Researcher: The target is an addiction module toxin of the RelE/StbE family from Actinomycetes.

Target sequence: MKIIFDTQFQADLRRLLRENPSIKHELEDLIDSIYEFEEVPESYNPHQLSHPRGMYSGYWELHLQEGKFDVILIYNYRYNIPVIRFVRIGSHNNLFHNGHR

Starting nanobody, numbered sequentially along the chain: EVQLVESGGGLVQPGGSLRLSCAASGFSISSAPSIGWVRRAPGKGEELVARIVPILGDTSYADSVKGRFTISADISKNTAYLQMNSLRVEDTAVYYCAKGISPQRLSVSAFDYWGQGTLVTVSS

Every structure and outcome here is a computed prediction, and none is a measurement.

The first mutant is S30I/S31D. What does it do?

Modeller: Binder Ser30 grazes target Phe5 and Gln10, while Ser31 hydrogen-bonds to the target's Ile3 backbone and, through its own backbone, to Tyr35. The mutant ranks far higher and becomes the running best. Ile30 remains peripheral and binder Ile55 loses its Gln10 contact, but Asp31 rests against target Ile4 and bonds to the Phe5 backbone. A better fit along this target strand may explain the gain, though the two substitutions share the credit here.

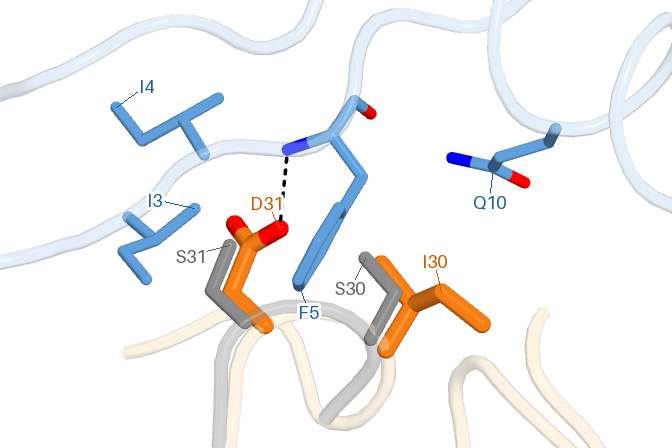
S30I/S31D is shown with old side chains in gray, new ones in orange, and target Ile3, Ile4, Phe5 and Gln10 in blue. In every panel, a dashed line is a polar contact in that particular model; the text counts only contacts that most of the models share.

Researcher: What about D31E/P103D on that design?

Modeller: Binder Asp31 holds the strand, and Pro103 in CDR3 lies against Glu28, Ile31 and Asp32 on a target helix. This pair is predicted to be very harmful. No reliable pose emerges, but an extra carboxylate beside two acidic target residues would plausibly be repelled.

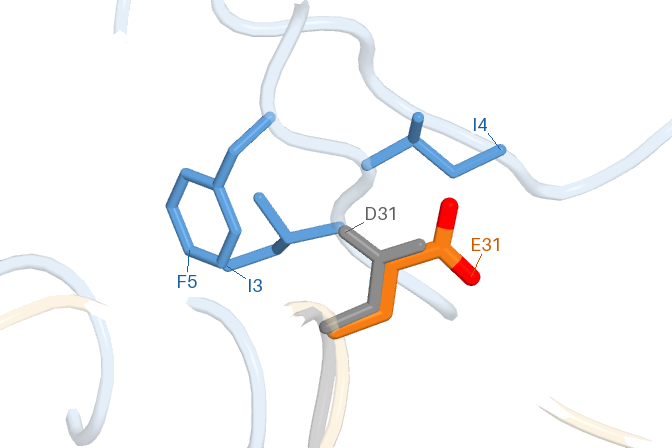
D31E is overlaid on the earlier pose beside target Ile3, Ile4 and Phe5.

Researcher: And P103N alone?

Modeller: It replaces the same helix-facing proline, and it ranks far lower. The binder cannot be placed with confidence, so new contacts are unknown. Asparagine is neutral, which suggests that side-chain shape or loop conformation matters here, apart from charge.

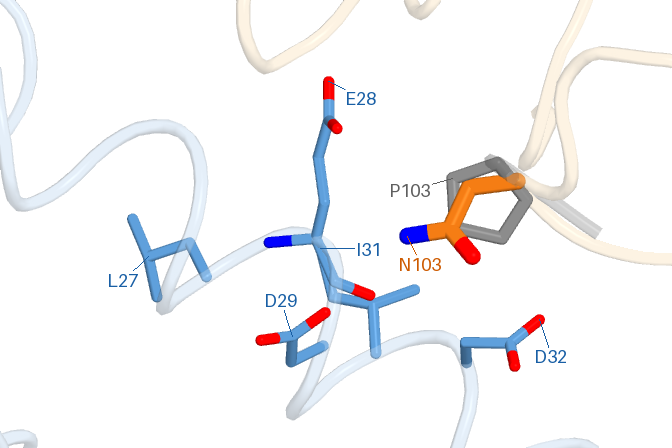
P103N is superimposed on the earlier pose near target Glu28, Ile31 and Asp32.

Researcher: How does D31I/P33F fare?

Modeller: Binder Asp31 contacts target Ile4 and Phe5, and Pro33 leans on target Tyr35. The mutant is expected to be a much weaker binder, with no dependable pose. Isoleucine has no side-chain hydrogen-bonding group, and phenylalanine replaces a small, rigid ring with a bulky one. Either could be responsible.

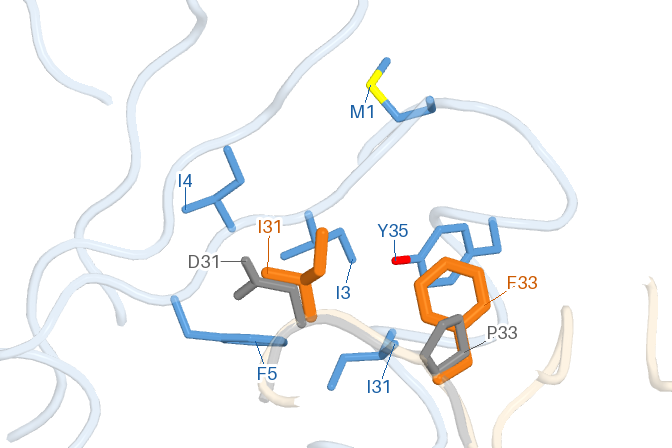
D31I/P33F is laid onto the earlier pose with target Ile4, Phe5, Ile31 and Tyr35.

Researcher: What happens with I55S/P103L?

Modeller: Binder Ile55 in CDR2 sits against target Phe5 and Leu13, while Pro103 meets the helix. The ranking falls steeply, and the placement is too uncertain to read. Serine probably covers the hydrophobic patch poorly, and leucine may crowd the helix.

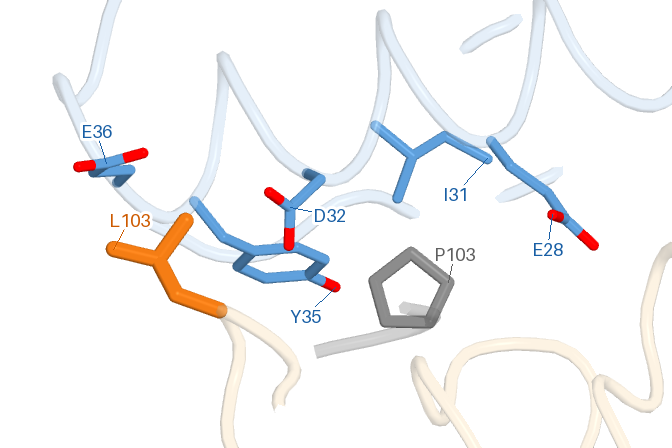
P103L is overlaid on the earlier pose near target Glu28, Ile31, Asp32 and Tyr35.

Researcher: And I55V/P103T/Q104K?

Modeller: Alongside those same two positions, this changes binder Gln104, which lies against target Glu28 and Asp32 and hydrogen-bonds to Asp29. The modelled interface improves, and all three substitutions enter the running best.

Binder Thr103 keeps contact with target Glu28 and Ile31 and adds hydrogen bonds to the Glu28 backbone and to Asp32. Unlike proline, it has both a hydroxyl and a backbone NH to donate. Binder Lys104 forms a salt bridge with target Asp29, bonds to His25 and reaches Asp32 through its backbone. Val55 touches target Phe5 but loses Leu13, which binder Leu56 picks up, while Ile30 settles against target Gln10. The likely benefit is a closer polar match to the acidic helix.

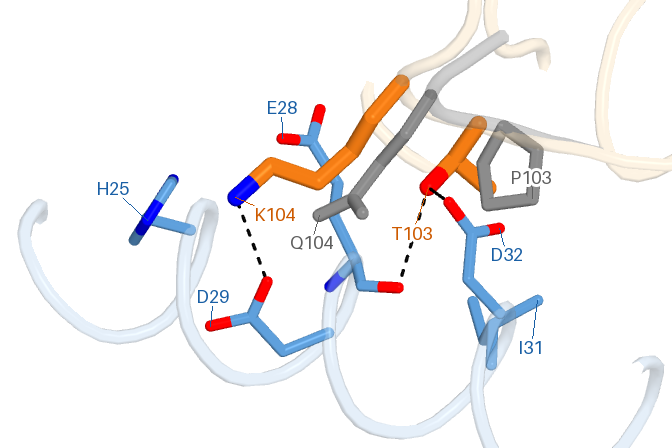
P103T and Q104K appear with target His25, Glu28, Asp29, Ile31 and Asp32.

Researcher: From there, what does V53G/S102N do?

Modeller: Binder Val53 only brushes target Glu28, whereas Ser102 hydrogen-bonds to target Asp32. The modelled interface deteriorates sharply. Gly53 has no consistent contact, Asn102 hardly reaches Asp32, and neighbouring Thr103 and Lys104 both lose hydrogen bonding. The larger amide may disturb CDR3, although glycine could also loosen CDR2.

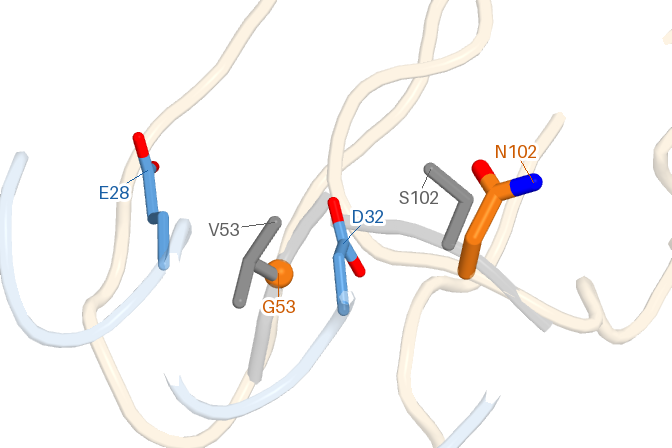
V53G/S102N is shown beside target Glu28 and Asp32.

Researcher: What about S102H/T103H?

Modeller: Both binder residues bond to target Asp32, and Thr103 also contacts Glu28 and Ile31. This mutant ranks far below the running best. His103 still packs and bonds along the helix, but His102 merely skims target Tyr35, and binder Lys104 loses its backbone bond to Asp32. Two imidazole rings may be too bulky for the arrangement that the small hydroxyl residues allow.

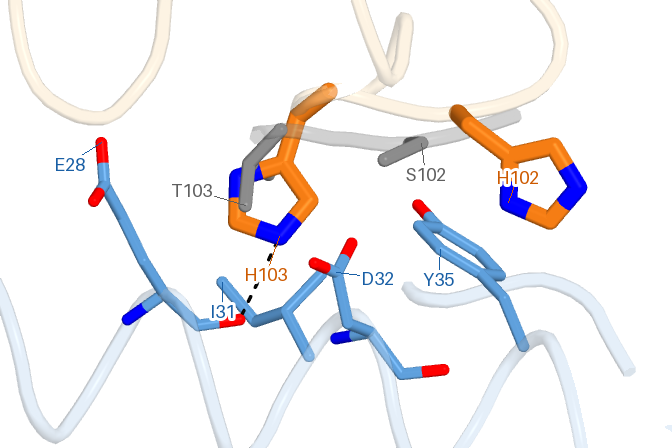
S102H/T103H is drawn with target Glu28, Ile31, Asp32 and Tyr35.

Researcher: How does I30A/D31Q/K104N compare?

Modeller: Binder Ile30 touches target Gln10, Asp31 holds the strand, and Lys104 pairs with target Asp29. A weaker binder is expected. Gln31 preserves the strand contacts, but Ala30 makes little contact, Asn104 trades the salt bridge for hydrogen bonds, and Ser102 loses its bond to target Asp32. Removing positive charge from beside the acidic helix is one plausible cost.

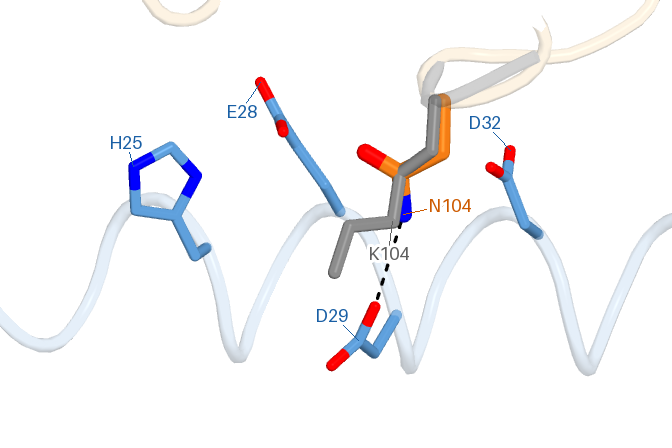
K104N is shown near target His25, Glu28, Asp29 and Asp32.

Researcher: And D31I/V53H/V55M?

Modeller: Binder Asp31 bonds to the target's Phe5 backbone, Val53 grazes Glu28, and Val55 touches Phe5. The combination is predicted to be very harmful and yields no trustworthy pose. Ile31 again appears in a poor mutant, but the two enlarged CDR2 side chains could matter as much.

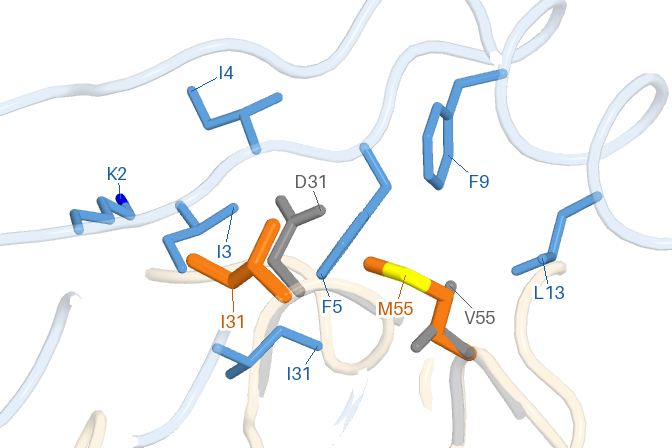
D31I and V55M are superimposed on the earlier pose near target Ile4, Phe5, Phe9 and Leu13.

Researcher: What does V55I do by itself?

Modeller: Binder Val55 contacts only target Phe5. Restoring the starting isoleucine is predicted to be helpful, and it joins the running best. Ile55 spans Phe5 and Leu13, although binder Leu56 gives up Leu13. The extra carbon probably fills this hydrophobic patch better. It also implies that the earlier triple mutant owes its gain to P103T/Q104K.

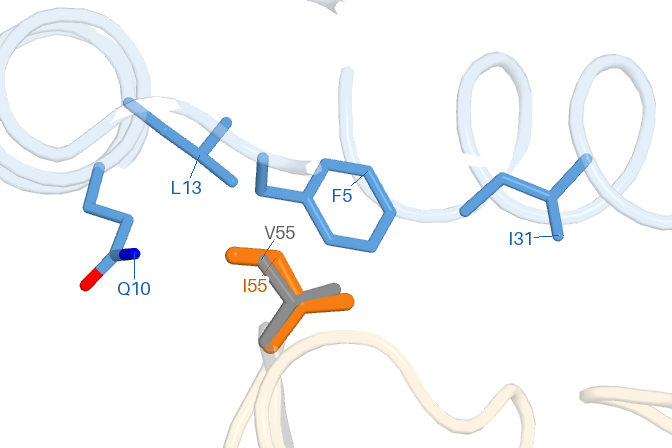
V55I appears among target Phe5, Gln10, Leu13 and Ile31.

Researcher: And D31S?

Modeller: Binder Asp31 lies against target Ile4 and bonds to the Phe5 backbone. Going back to serine ranks lower. Ser31 bonds to the target's Ile3 backbone instead, and binder Ile30 loses its packing against Gln10. This single substitution shows that Asp31 contributes in its own right, probably by reaching farther along the strand.

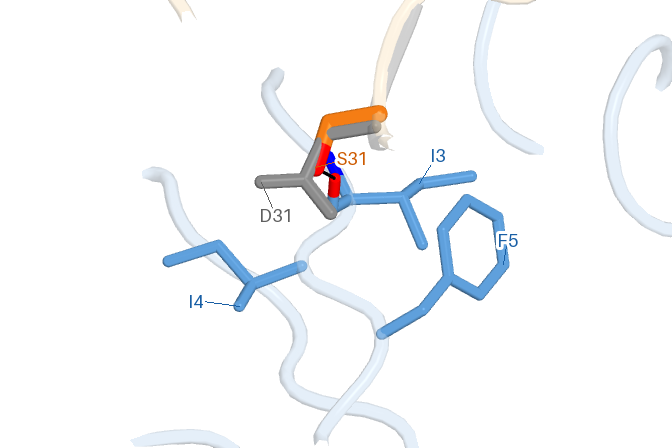
D31S is shown alongside target Ile3, Ile4 and Phe5.

Researcher: What happens with S102I?

Modeller: Binder Ser102 hydrogen-bonds to target Asp32. With isoleucine there, the modelled interface deteriorates greatly. Ile102 presses against Asp32 without bonding, and the pose shifts. Salt bridges form from binder Asp31 to target Lys2 and from binder Arg51 to target Glu28, but Asp31 loses its hold on Ile4 and Phe5. A bulky, nonpolar group against a carboxylate seems to unsettle even distant contacts.

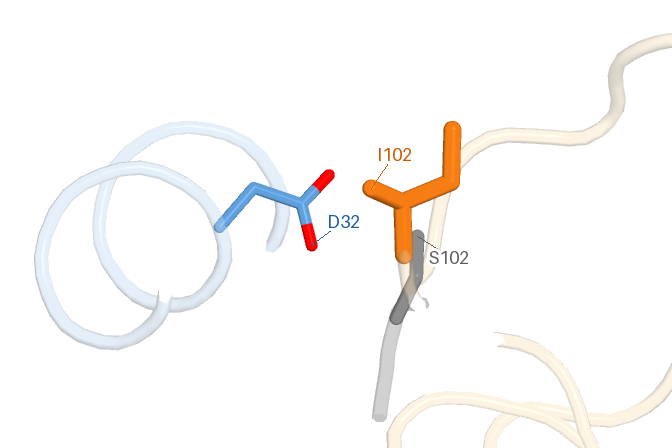
S102I is drawn next to target Asp32.

Researcher: How about I55L?

Modeller: Binder Ile55 covers target Phe5 and Leu13. The substitution is predicted to be harmless but brings no clear gain, so the running best keeps isoleucine. Leu55 touches the same residues, suggesting that the patch accepts either branching pattern at this size.

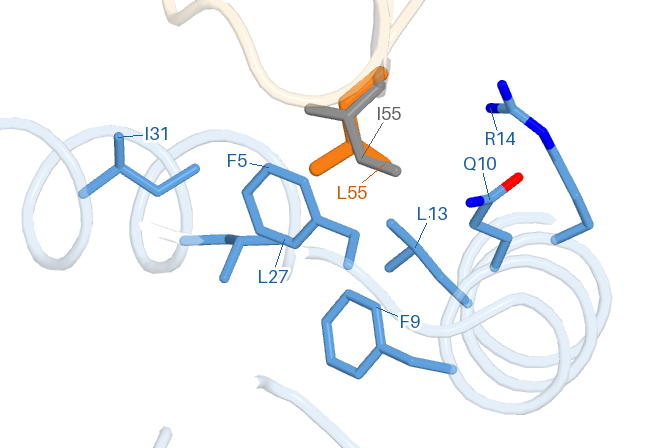
I55L is shown with target Phe5, Phe9, Leu13, Leu27 and Ile31.

Researcher: And I55M/L56V?

Modeller: Binder Ile55 occupies that patch, and Leu56 rests along target Lys24 and Glu28. This mutant ranks far lower. Yet both replacements keep those partners, and Met55 adds target Gln10, so the contacts do not explain the drop.

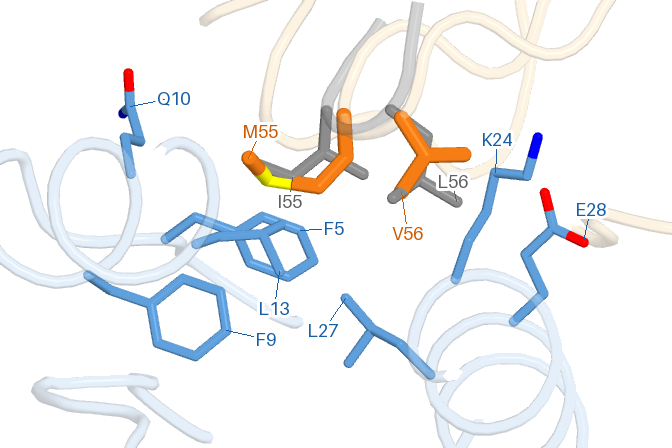
I55M/L56V appears with target Phe5, Gln10, Leu13, Lys24 and Glu28.

Researcher: What does D31N do?

Modeller: Binder Asp31 contacts target Ile4 and the Phe5 backbone. The ranking is essentially unchanged, and Asp31 stays. Asn31 makes the same contacts, though binder Ile30 loses target Gln10. Size and hydrogen bonding therefore seem more important than charge at position 31.

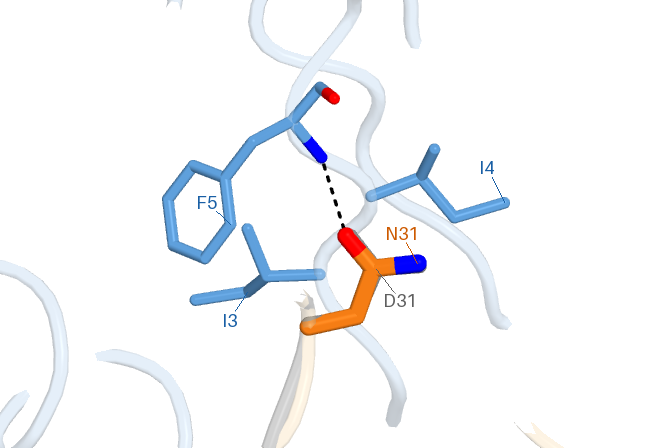
D31N is shown beside target Ile3, Ile4 and Phe5.

Researcher: Which design is best overall?

Modeller: The one carrying S30I/S31D/P103T/Q104K. It ranks far above the start, and its interface is predicted with confidence.

Its sequence is: EVQLVESGGGLVQPGGSLRLSCAASGFSIIDAPSIGWVRRAPGKGEELVARIVPILGDTSYADSVKGRFTISADISKNTAYLQMNSLRVEDTAVYYCAKGISTKRLSVSAFDYWGQGTLVTVSS

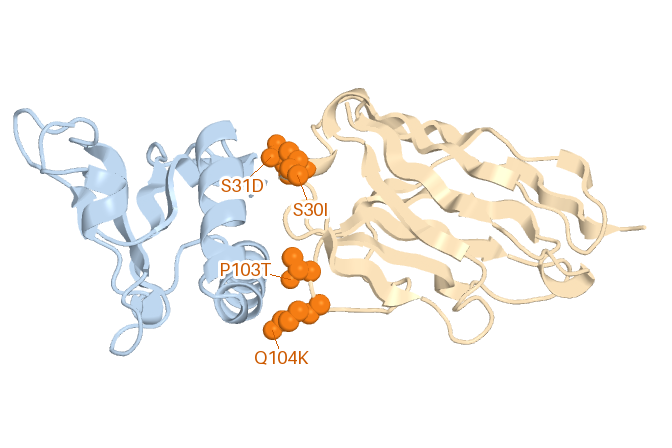
The whole final complex shows the target in pale blue and the binder in pale orange, with side chains that differ from the start as orange spheres.

Researcher: What does this target want from a binder?

Modeller: Against the target's acidic helix, the predictions favor small hydroxyl residues followed by a positive charge: binder Ser102 and Thr103 bonding to target Asp32, and Lys104 pairing with Asp29. At the target strand, they favor aspartate or asparagine at binder position 31, bonding to the Phe5 backbone. On the target's Phe5 and Leu13 patch, they favor isoleucine or leucine at binder position 55. Binder Ile30, Pro33 and Leu56 add packing, though no mutant isolates their roles.

The predictions argue against serine at binder position 31, valine at 55, isoleucine at 102 and asparagine at 103. With less certainty, because the evidence comes from combined substitutions, they also disfavor isoleucine at 31, other enlargements at 102, and bulky or acidic side chains at 103.